Mutations in a nanobody modelled against a bacterial IS200/IS605 family transposase

This site on the transposase posed a problem of mixed chemistry. Its β-strands presented hydrophobic side chains beside polar histidines, while the neighbouring loops placed a run of arginines close to an aspartate. A binder had to cover the nonpolar surface without leaving polar or charged groups buried and unpaired. All structures and outcomes were computed rather than measured, so every effect on binding should be read as a prediction.

Target sequence: MAQDYRHSNTSVSLLNYHFVWIVRRRRKLLEGTVDDRLKALIYQAVKEIDCEVIALETHYDHVHLFVNTHPRLAPYQVMHKVKGFTAHALRAEYPWLKTKLPSLWTRSYFVSTAGNVSGDTIKRYVEEQKSR

Starting nanobody (VHH): QVQLQESGGGLVQAGGSLRLSCAASGSLSDDYFMGWYRQAPGKQREFVAISVNDSTIYAGSVKGRFTISRDNAKNTVYLQMNSLEPEDTAVYYCNVKDDDGEYWGQGTQVTVSA

Backbone model:
Amino acid sequence: MAQDYRHSNTSVSLLNYHFVWIVRRRRKLLEGTVDDRLKALIYQAVKEIDCEVIALETHYDHVHLFVNTHPRLAPYQVMHKVKGFTAHALRAEYPWLKTKLPSLWTRSYFVSTAGNVSGDTIKRYVEEQKSR
Amino acid sequence: QVQLQESGGGLVQAGGSLRLSCAASGSLSDDYFMGWYRQAPGKQREFVAISVNDSTIYAGSVKGRFTISRDNAKNTVYLQMNSLEPEDTAVYYCNVKDDDGEYWGQGTQVTVSA
């Protein structure tokens, strides 16, 4: 299903990004209840900056996020919000994360633009990356 | 200091294959991205492929034809390029990014003749 375009007083846009980022020291922590909670927190963080999750998959030690954004946000601002919010909340809810790692996430991330695609198409693409 | 040594470029006929290699030496942190970018004459450098832990990501124009792989014991990334087209002609750059910095190779020329 194709996305609708965003409308503002001065623009019409369709801005999608694919982000990938890594758990510090490649620890395979994204499983079970931690994973479930991380996904919920990502949805919350994205909503707080008026963006929309298109697809979200975790692979034990890294995250794929496809997100629809608006023109006023640079990619680093999205990552700053998502990483900061999720790390703070998750470490508060799972205190053992504080003793296991100096930080939840690495500082680096990958980002590329993504076109007008359905969530199902993107989810299939991300699932195909897992087995390789 | 991290140093990148690329190899495997050259001239190939359309439909042919090449395999690029990039070996990283020096001190890398444990958490790094390795990948390939390319720059054709008169164009901006563009993303080709990247390896992130167990995931690989490809530019749409090369998906299905190119395969990235990684040997972590050797800190080496490979790019297998199949079904090459003249549009793939470019200087191919190895890229490594860790938490300490971003590193680029010198580039290796790939030329695909009709």
């Amino acid at each position: 299903m194709a996305q609708d375009y965003r409308h503002s007083n001065t623009s019409v846009s369709l801005l999608n990004y694919h982000f990938v980022w890594i758990v510090r020291r490649r620890r395979k922590l994204l499983e079970g209840t931690v994973d479930d909670r991380l996904k919920a927190l990502i949805y919350q963080a994205v909503k707080e900056i008026d963006c929309e999750v298109i697809a979200l998959e975790t692979h034990y030690d890294h995250v794929h996020l496809f997100v629809n954004t608006h023109p006023r946000l640079a990619p680093y601002q999205v990552m700053h919000k998502v990483k900061g919010f999720t790390a703070h909340a998750l470490r508060a809810e799972y205190p053992w994360l504080k003793t296991k790692l100096p930080s939840l996430w690495t500082r680096s991330y990958f980002v590329s633009t993504a076109g007008n695609v359905s969530g199902d198409t993107i989810k299939r693409y991300v699932e195909e990356q897992k087995s390789r | 200091q991290v140093q990148l040594q690329e190899s495997g470029g050259g001239l190939v006929q359309a439909g042919g294959s090449l395999r690029l290699s990039c070996a990283a030496s020096g001190s890398l942190s444990d958490d790094y991205f390795m990948g390939w970018y390319r720059q054709a004459p008169g164009k901006q450098r563009e993303f080709v492929a990247i390896s992130v832990n167990d995931s690989t990501i490809y530019a749409g124009s090369v998906k299905g034809r190119f395969t990235i792989s990684r040997d972590n014991a050797k800190n080496t990334v490979y790019l297998q390029m199949n079904s090459l087209e003249p549009e793939d002609t470019a200087v191919y750059y190895c890229n490594v990014k860790d938490d300490d910095g971003e590193y680029w190779g010198q580039g290796t020329q790939v030329t695909v003749s009709a």

Residues were numbered sequentially along each chain, not by an antibody scheme. In the starting model, binder F33 (CDR1), F47 (framework) and I50, V52 and I57 (CDR2) covered the target's strands around V20, I22 and F110. Binder N53 and S55 (CDR2) hydrogen-bonded around target D61, H62 and H64, while D31 (CDR1) and K97 and D99 (CDR3) met the target's loops. Each mutant was made from the best design so far and compared with it.

Mutant 1. The change was D30E+N53T, and the predicted hold on the target was tighter. In CDR1, D30 had only grazed target R26, whereas E30 hydrogen-bonded to it through its backbone. In CDR2, N53 had hydrogen-bonded to target D61; T53 bonded to H62 instead and rested against I22, R26 and D61. Threonine's pairing of a methyl and a hydroxyl group may have suited this partly nonpolar spot, although the contributions of the mutations could not be separated. Both were carried forward.

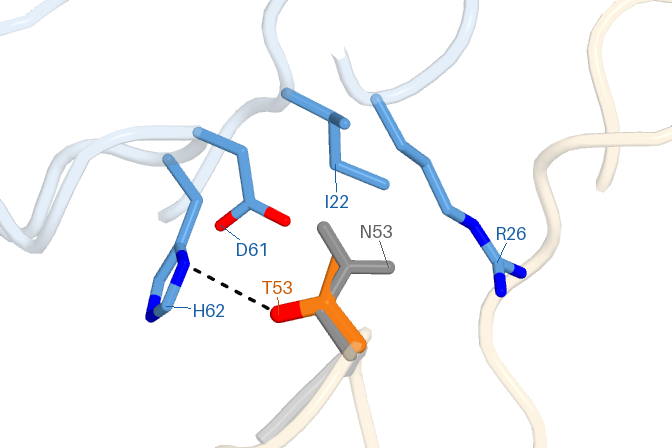
Binder N53T beside target I22, R26, D61 and H62, with the old side chain in gray, the new one in orange and target residues in blue. In every panel, a dashed line is a polar contact in that particular model; the description keeps to bonds found in a majority of the models.

Mutant 2. According to the model, I57Y likely diminished binding severely. In CDR2, I57 had nestled among target H18, V20, H64, F110 and Y125. With tyrosine there, no reliable complex emerged. The long, rigid ring was probably too large for that space, and isoleucine was retained.

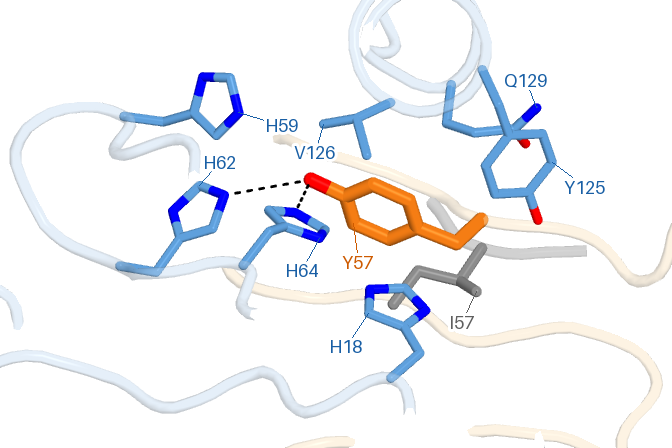
Binder I57Y with target H18, H62, H64 and Y125.

Mutant 3. For F33D, the computed consequence for complex formation was a large loss. The F33 ring had lain across target V20, I22, S108, Y109 and F110, and the mutant could not be placed on the target with confidence. Aspartate presumably removed this cover and brought a charge to a largely nonpolar patch. F33 was kept.

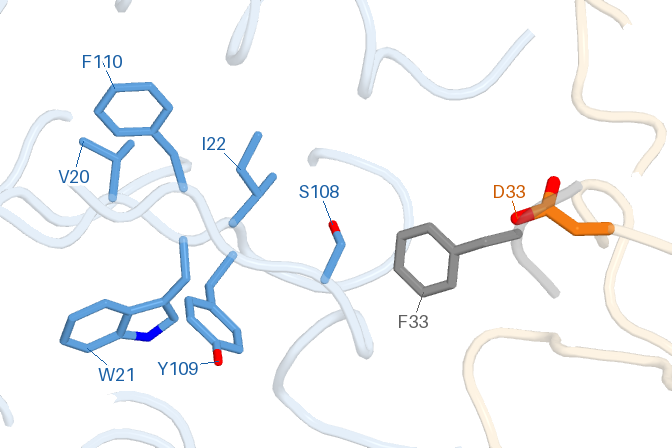
Binder F33D with target V20, I22, S108, Y109 and F110.

Mutant 4. S55K+D98N was predicted to leave the binder less able to bind. K55 still touched target H62 and reached the backbone of K130, but lacked the serine's hydrogen bond to H62. In CDR3, N98 merely brushed target S108, as D98 had. Binder T53 also lost its bond to H62, and I57 and K63 lost contact with target F110 and Y125, respectively. The long lysine may have unsettled CDR2, though it was not tested alone. Neither mutation was kept.

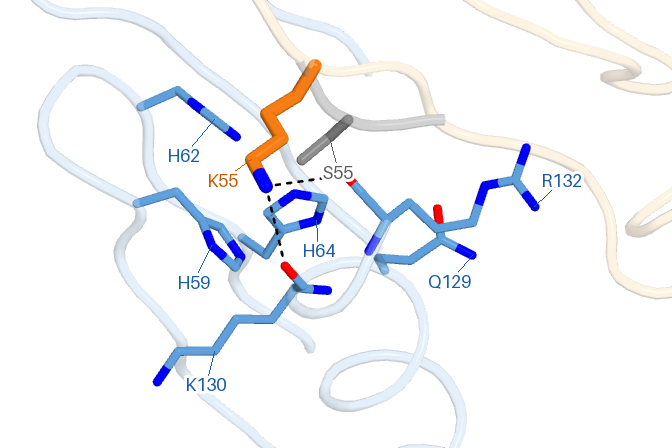
Binder S55K with target H62, H64 and K130.

Mutant 5. With T53I, the modelled hold on the target was neither tighter nor looser. Isoleucine kept the contacts with target I22, R26 and D61, and touched H62 without hydrogen-bonding to it. Either the threonine's bond was worth little or the extra nonpolar contact made up for it. T53 remained.

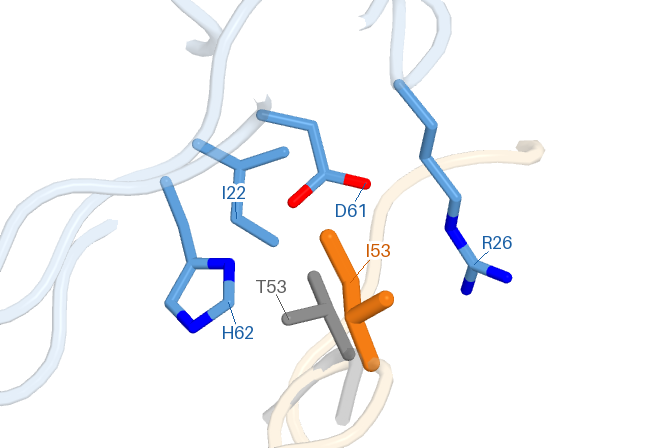
Binder T53I with target I22, R26, D61 and H62.

Mutant 6. The model indicated that I50L+I57V likely enhanced binding. L50 leaned on target F110, as I50 had. The smaller V57 kept target H18 and Y125 but no longer reached V20, H64 or F110. These contacts did not explain the gain; a better leucine fit or relief of crowding at position 57 was possible. The double mutant became the best design so far.

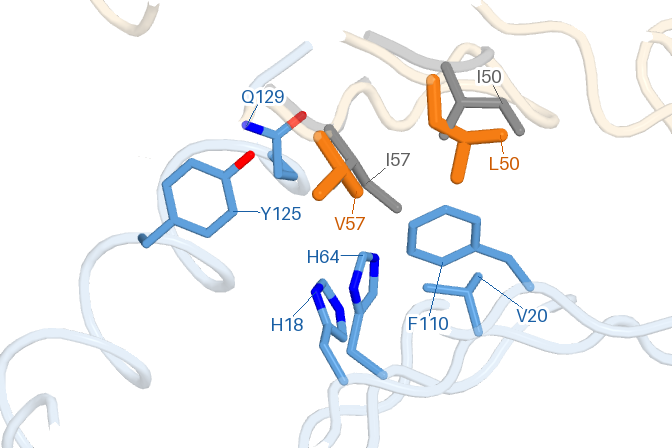
Binder I50L+I57V with target H18, V20, H64, F110 and Y125.

Mutant 7. F33W brought a large predicted loss in complex formation. Tryptophan covered much the same patch as phenylalanine but exchanged target I22 for W21. Elsewhere, binder K97 lost its hydrogen bond to the target Y109 backbone, and D99 and V57 lost contact with target R107 and Y125, respectively. Binder E30 gained a salt bridge to target R27, while framework R70 approached the like-charged target R26. The larger ring appeared to have shifted the binder's seating, and it was rejected.

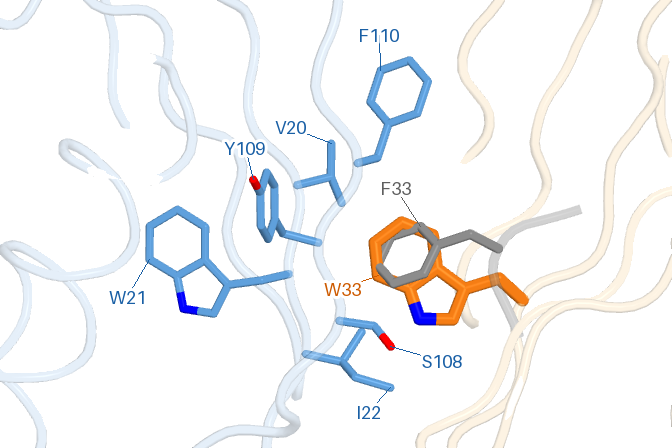
Binder F33W with target V20, W21, I22, Y109 and F110.

Mutant 8. The D54E+D99E mutant was expected to be less able to bind the target. In CDR2, E54 gained a salt bridge to target R26 and contact with H62, but stayed near the like-charged D61. In CDR3, D99 had hydrogen-bonded to the backbone of target R107 and S108 and to the S108 side chain; E99 retained only contact with T106. The extra methylene plausibly carried the carboxylate past its partners. Both aspartates were retained.

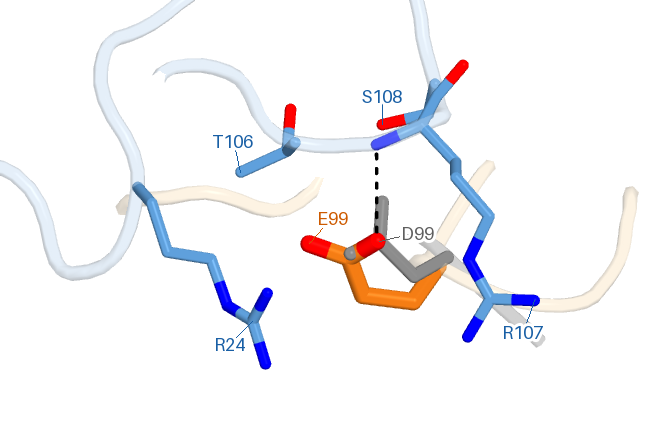
Binder D99E with target R24, T106, R107 and S108.

Mutant 9. The change was S55N+D99L, and the predicted hold was far looser. The model gave no dependable binding arrangement. S55 had hydrogen-bonded to target H62 and H64, and D99 to the target loop at R107 and S108. A leucine side chain could not form such bonds, and asparagine may have been too large beside the histidines. Either could have been responsible, and both were discarded.

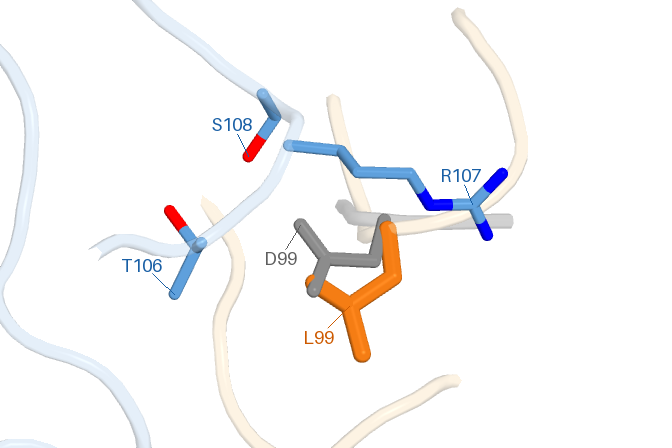
Binder D99L with target T106, R107 and S108.

Mutant 10. By the model's account, L50A likely diminished binding greatly. Alanine still touched target F110, and binder V52 gained contact with target V20, but V57 lost target Y125 and D99 no longer lay against R107. A methyl group probably filled too little of the space beside F110, allowing the interface to shift. L50 stayed.

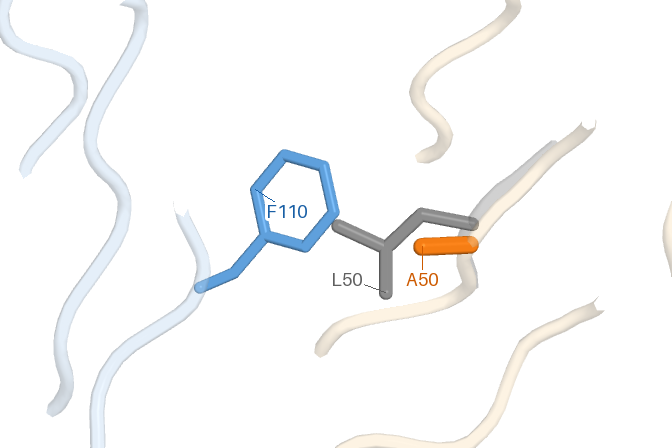
Binder L50A with target F110.

Mutant 11. For D31Y+V57Y, the computed result was a large loss in complex formation. In CDR1, Y31 replaced the aspartate's contact with target R26 by a hydrogen bond from its own backbone. Y57 left target H18 and Y125, touched Q129 and hydrogen-bonded to H62 and H64, while binder T53 and S55 lost their bonds to H62. The tyrosine thus seemed to displace its neighbours from that histidine. This agreed with mutant 2, although D31Y may have contributed. Neither was kept.

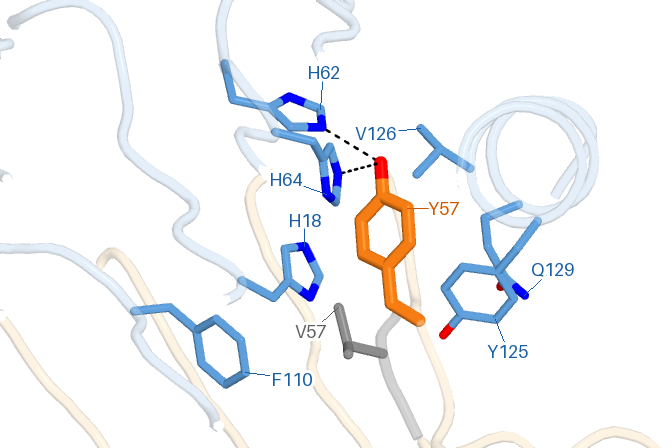
Binder V57Y with target H18, H62, H64, Y125 and Q129.

Mutant 12. K97Q was predicted to leave the binder less able to bind. In CDR3, glutamine preserved the lysine's contact with target S108 and its hydrogen bond to the Y109 backbone, so the contacts did not account for the decline. A charged ammonium group may have been the better partner for the backbone carbonyl. K97 was retained.

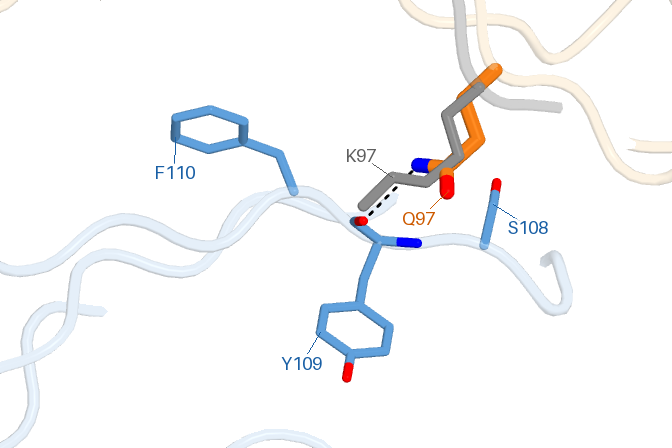
Binder K97Q with target S108, Y109 and F110.

Mutant 13. With T53R, the modelled hold on the target was tighter. Arginine gave up the hydrogen bond to target H62 but lay along I22, R26, D61 and H62, formed a salt bridge with D61 and hydrogen-bonded to the V23 backbone. Binder D31 and D99 also gained target R24, the latter through a salt bridge. These additions apparently outweighed the like charge of target R26 nearby and the loss of contacts from binder V52 and V57 to target I22 and Y125. T53R was carried forward.

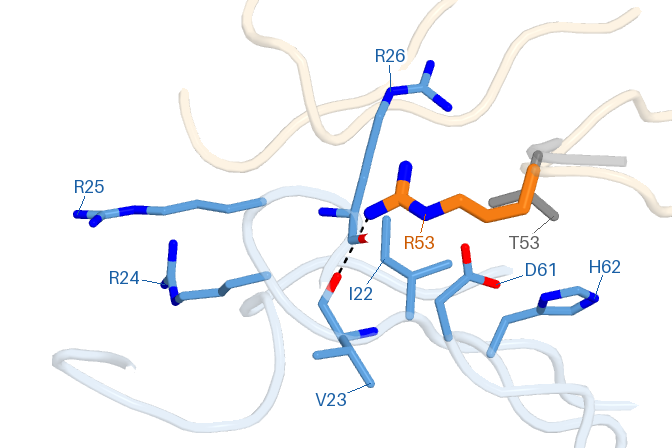
Binder T53R with target I22, V23, R26, D61 and H62.

Mutant 14. The model suggested that D31Y+S55V likely diminished binding sharply, and it found no credible pose. D31 had touched target R24 and T106 and hydrogen-bonded to the R25 backbone, while S55 had bonded to H62 and H64. Tyrosine removed a negative charge beside the arginines, and valine removed the hydroxyl that served the histidines. Their effects were not separable, and both were rejected.

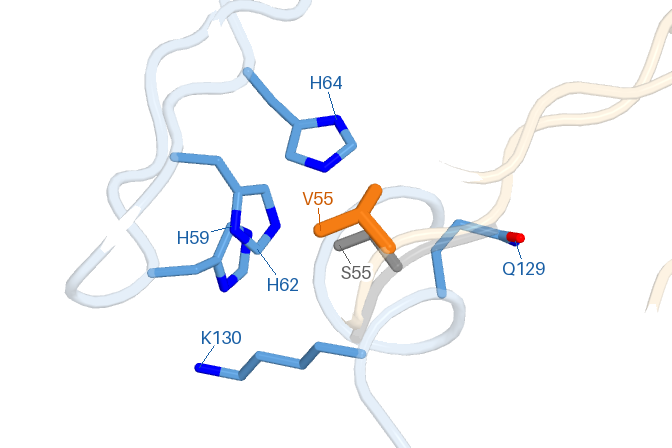
Binder S55V, laid onto the earlier design's pose, with target H59, H62 and H64.

Mutant 15. T56S made no appreciable difference to predicted complex formation. In CDR2, T56 had only skimmed target Q129, and S56 hydrogen-bonded to target Y125 through its backbone. The threonine's methyl group seemed to matter little at this lightly engaged position. T56 remained.

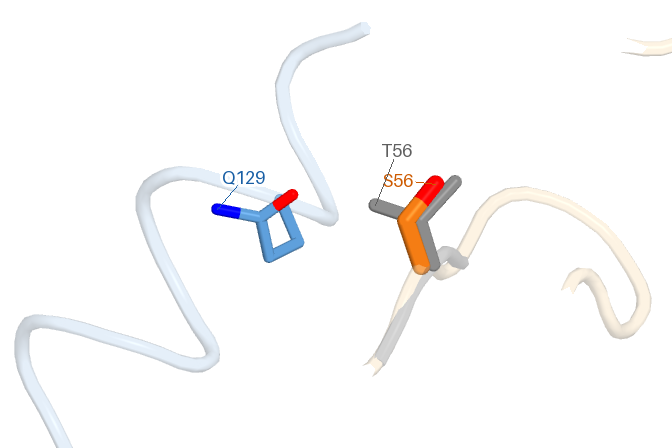
Binder T56S with target Q129.

Mutant 16. The L50I+Y58W mutant was expected to be less able to bind the target. I50 still met target F110, and W58 in CDR2 kept its backbone hydrogen bond to target Y125 while adding contact with Q129. However, binder D99 lost its bond to the target S108 side chain, and D54 again lay near the like-charged target D61. Together with mutant 6, this hinted that leucine fitted better than isoleucine, but neither comparison isolated position 50. Neither mutation was kept.

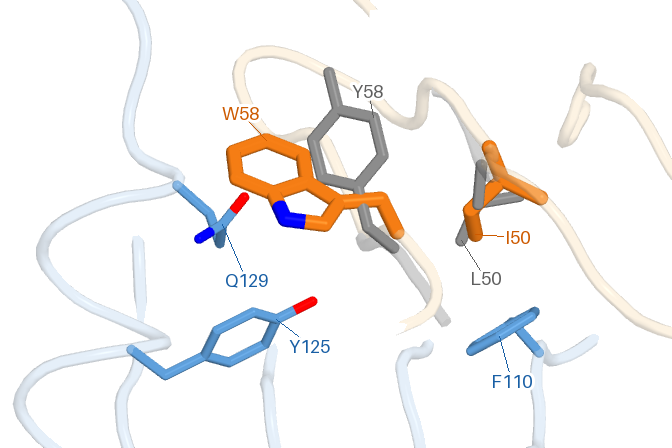
Binder L50I+Y58W with target F110, Y125 and Q129.

Mutant 17. The change was E30W+F33L, and the predicted hold was far looser. W30 exchanged the glutamate's contact with target R25 for a backbone hydrogen bond to R26. L33 kept target I22, S108 and Y109 but fell short of V20 and F110. Binder R53 lost target H62, and D99 lost part of its grip on R107 and S108. Incomplete cover of the hydrophobic patch was a plausible cause, though the tryptophan could have shared the blame. Both were discarded.

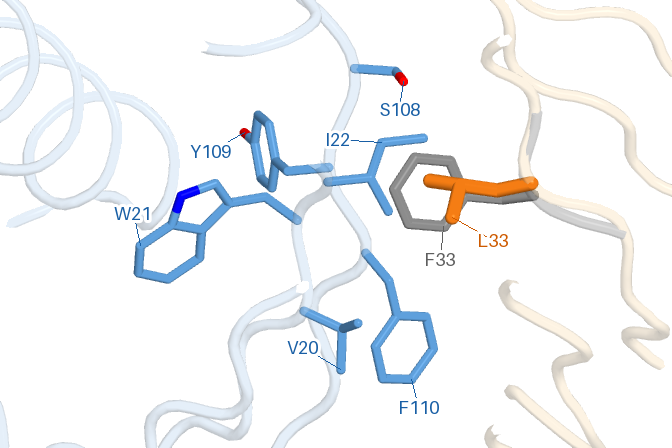
Binder F33L with target V20, I22, S108, Y109 and F110.

Mutant 18. According to the model, E30S+D99E likely diminished binding. S30 lost the contact with target R25 and hydrogen-bonded to R26 through its backbone. E99 kept the salt bridge to target R24 and the bond to the R107 backbone, but lost the bonds to S108. New contacts elsewhere, including binder F47 with target S112, did not appear to compensate. As in mutant 8, glutamate seemed too long for this loop, although it was never tested alone. Neither mutation was kept.

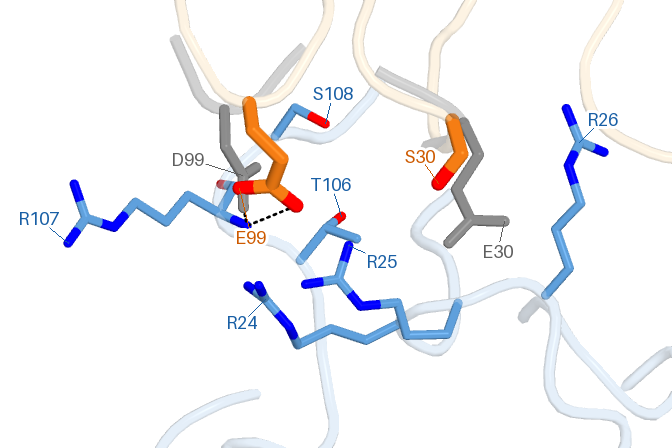
Binder E30S+D99E with target R24, R25, R26, R107 and S108.

The best design overall was mutant 13, which differed from the start by D30E+I50L+N53R+I57V. Its interface was modelled with confidence, and it was predicted to bind far better than the starting nanobody.

Final sequence: QVQLQESGGGLVQAGGSLRLSCAASGSLSEDYFMGWYRQAPGKQREFVALSVRDSTVYAGSVKGRFTISRDNAKNTVYLQMNSLEPEDTAVYYCNVKDDDGEYWGQGTQVTVSA

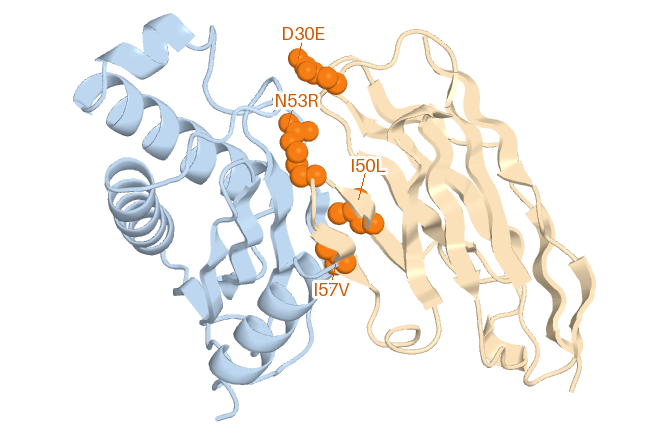
The whole final complex, with the target in pale blue, the binder in pale orange and the side chains that differ from the start as orange spheres.

On the target's strands, the predictions favored closely fitted hydrophobic side chains. Binder position 33 was best served by phenylalanine across target V20, I22 and F110, and position 50 by leucine, which joined F47 against target F110. Position 57 suited a compact aliphatic residue such as valine near target H18. Single mutations argued against aspartate or tryptophan at 33, alanine at 50 and tyrosine at 57.

Around this patch, the predictions favored polar groups with the reach to meet specific partners: arginine at binder position 53 for target D61 and the V23 backbone, and lysine rather than glutamine at 97 for the Y109 backbone. They also supported keeping a small serine at 55 for target H62 and H64, and aspartate at 31 and 99 for the loops bearing target R24, R25, R107 and S108, although that evidence came only from double mutants. Larger side chains at these positions were best avoided, since a new hydrogen bond or salt bridge seldom brought a predicted gain when the existing bonds to the target's histidines or S108 loop were lost without replacement nearby.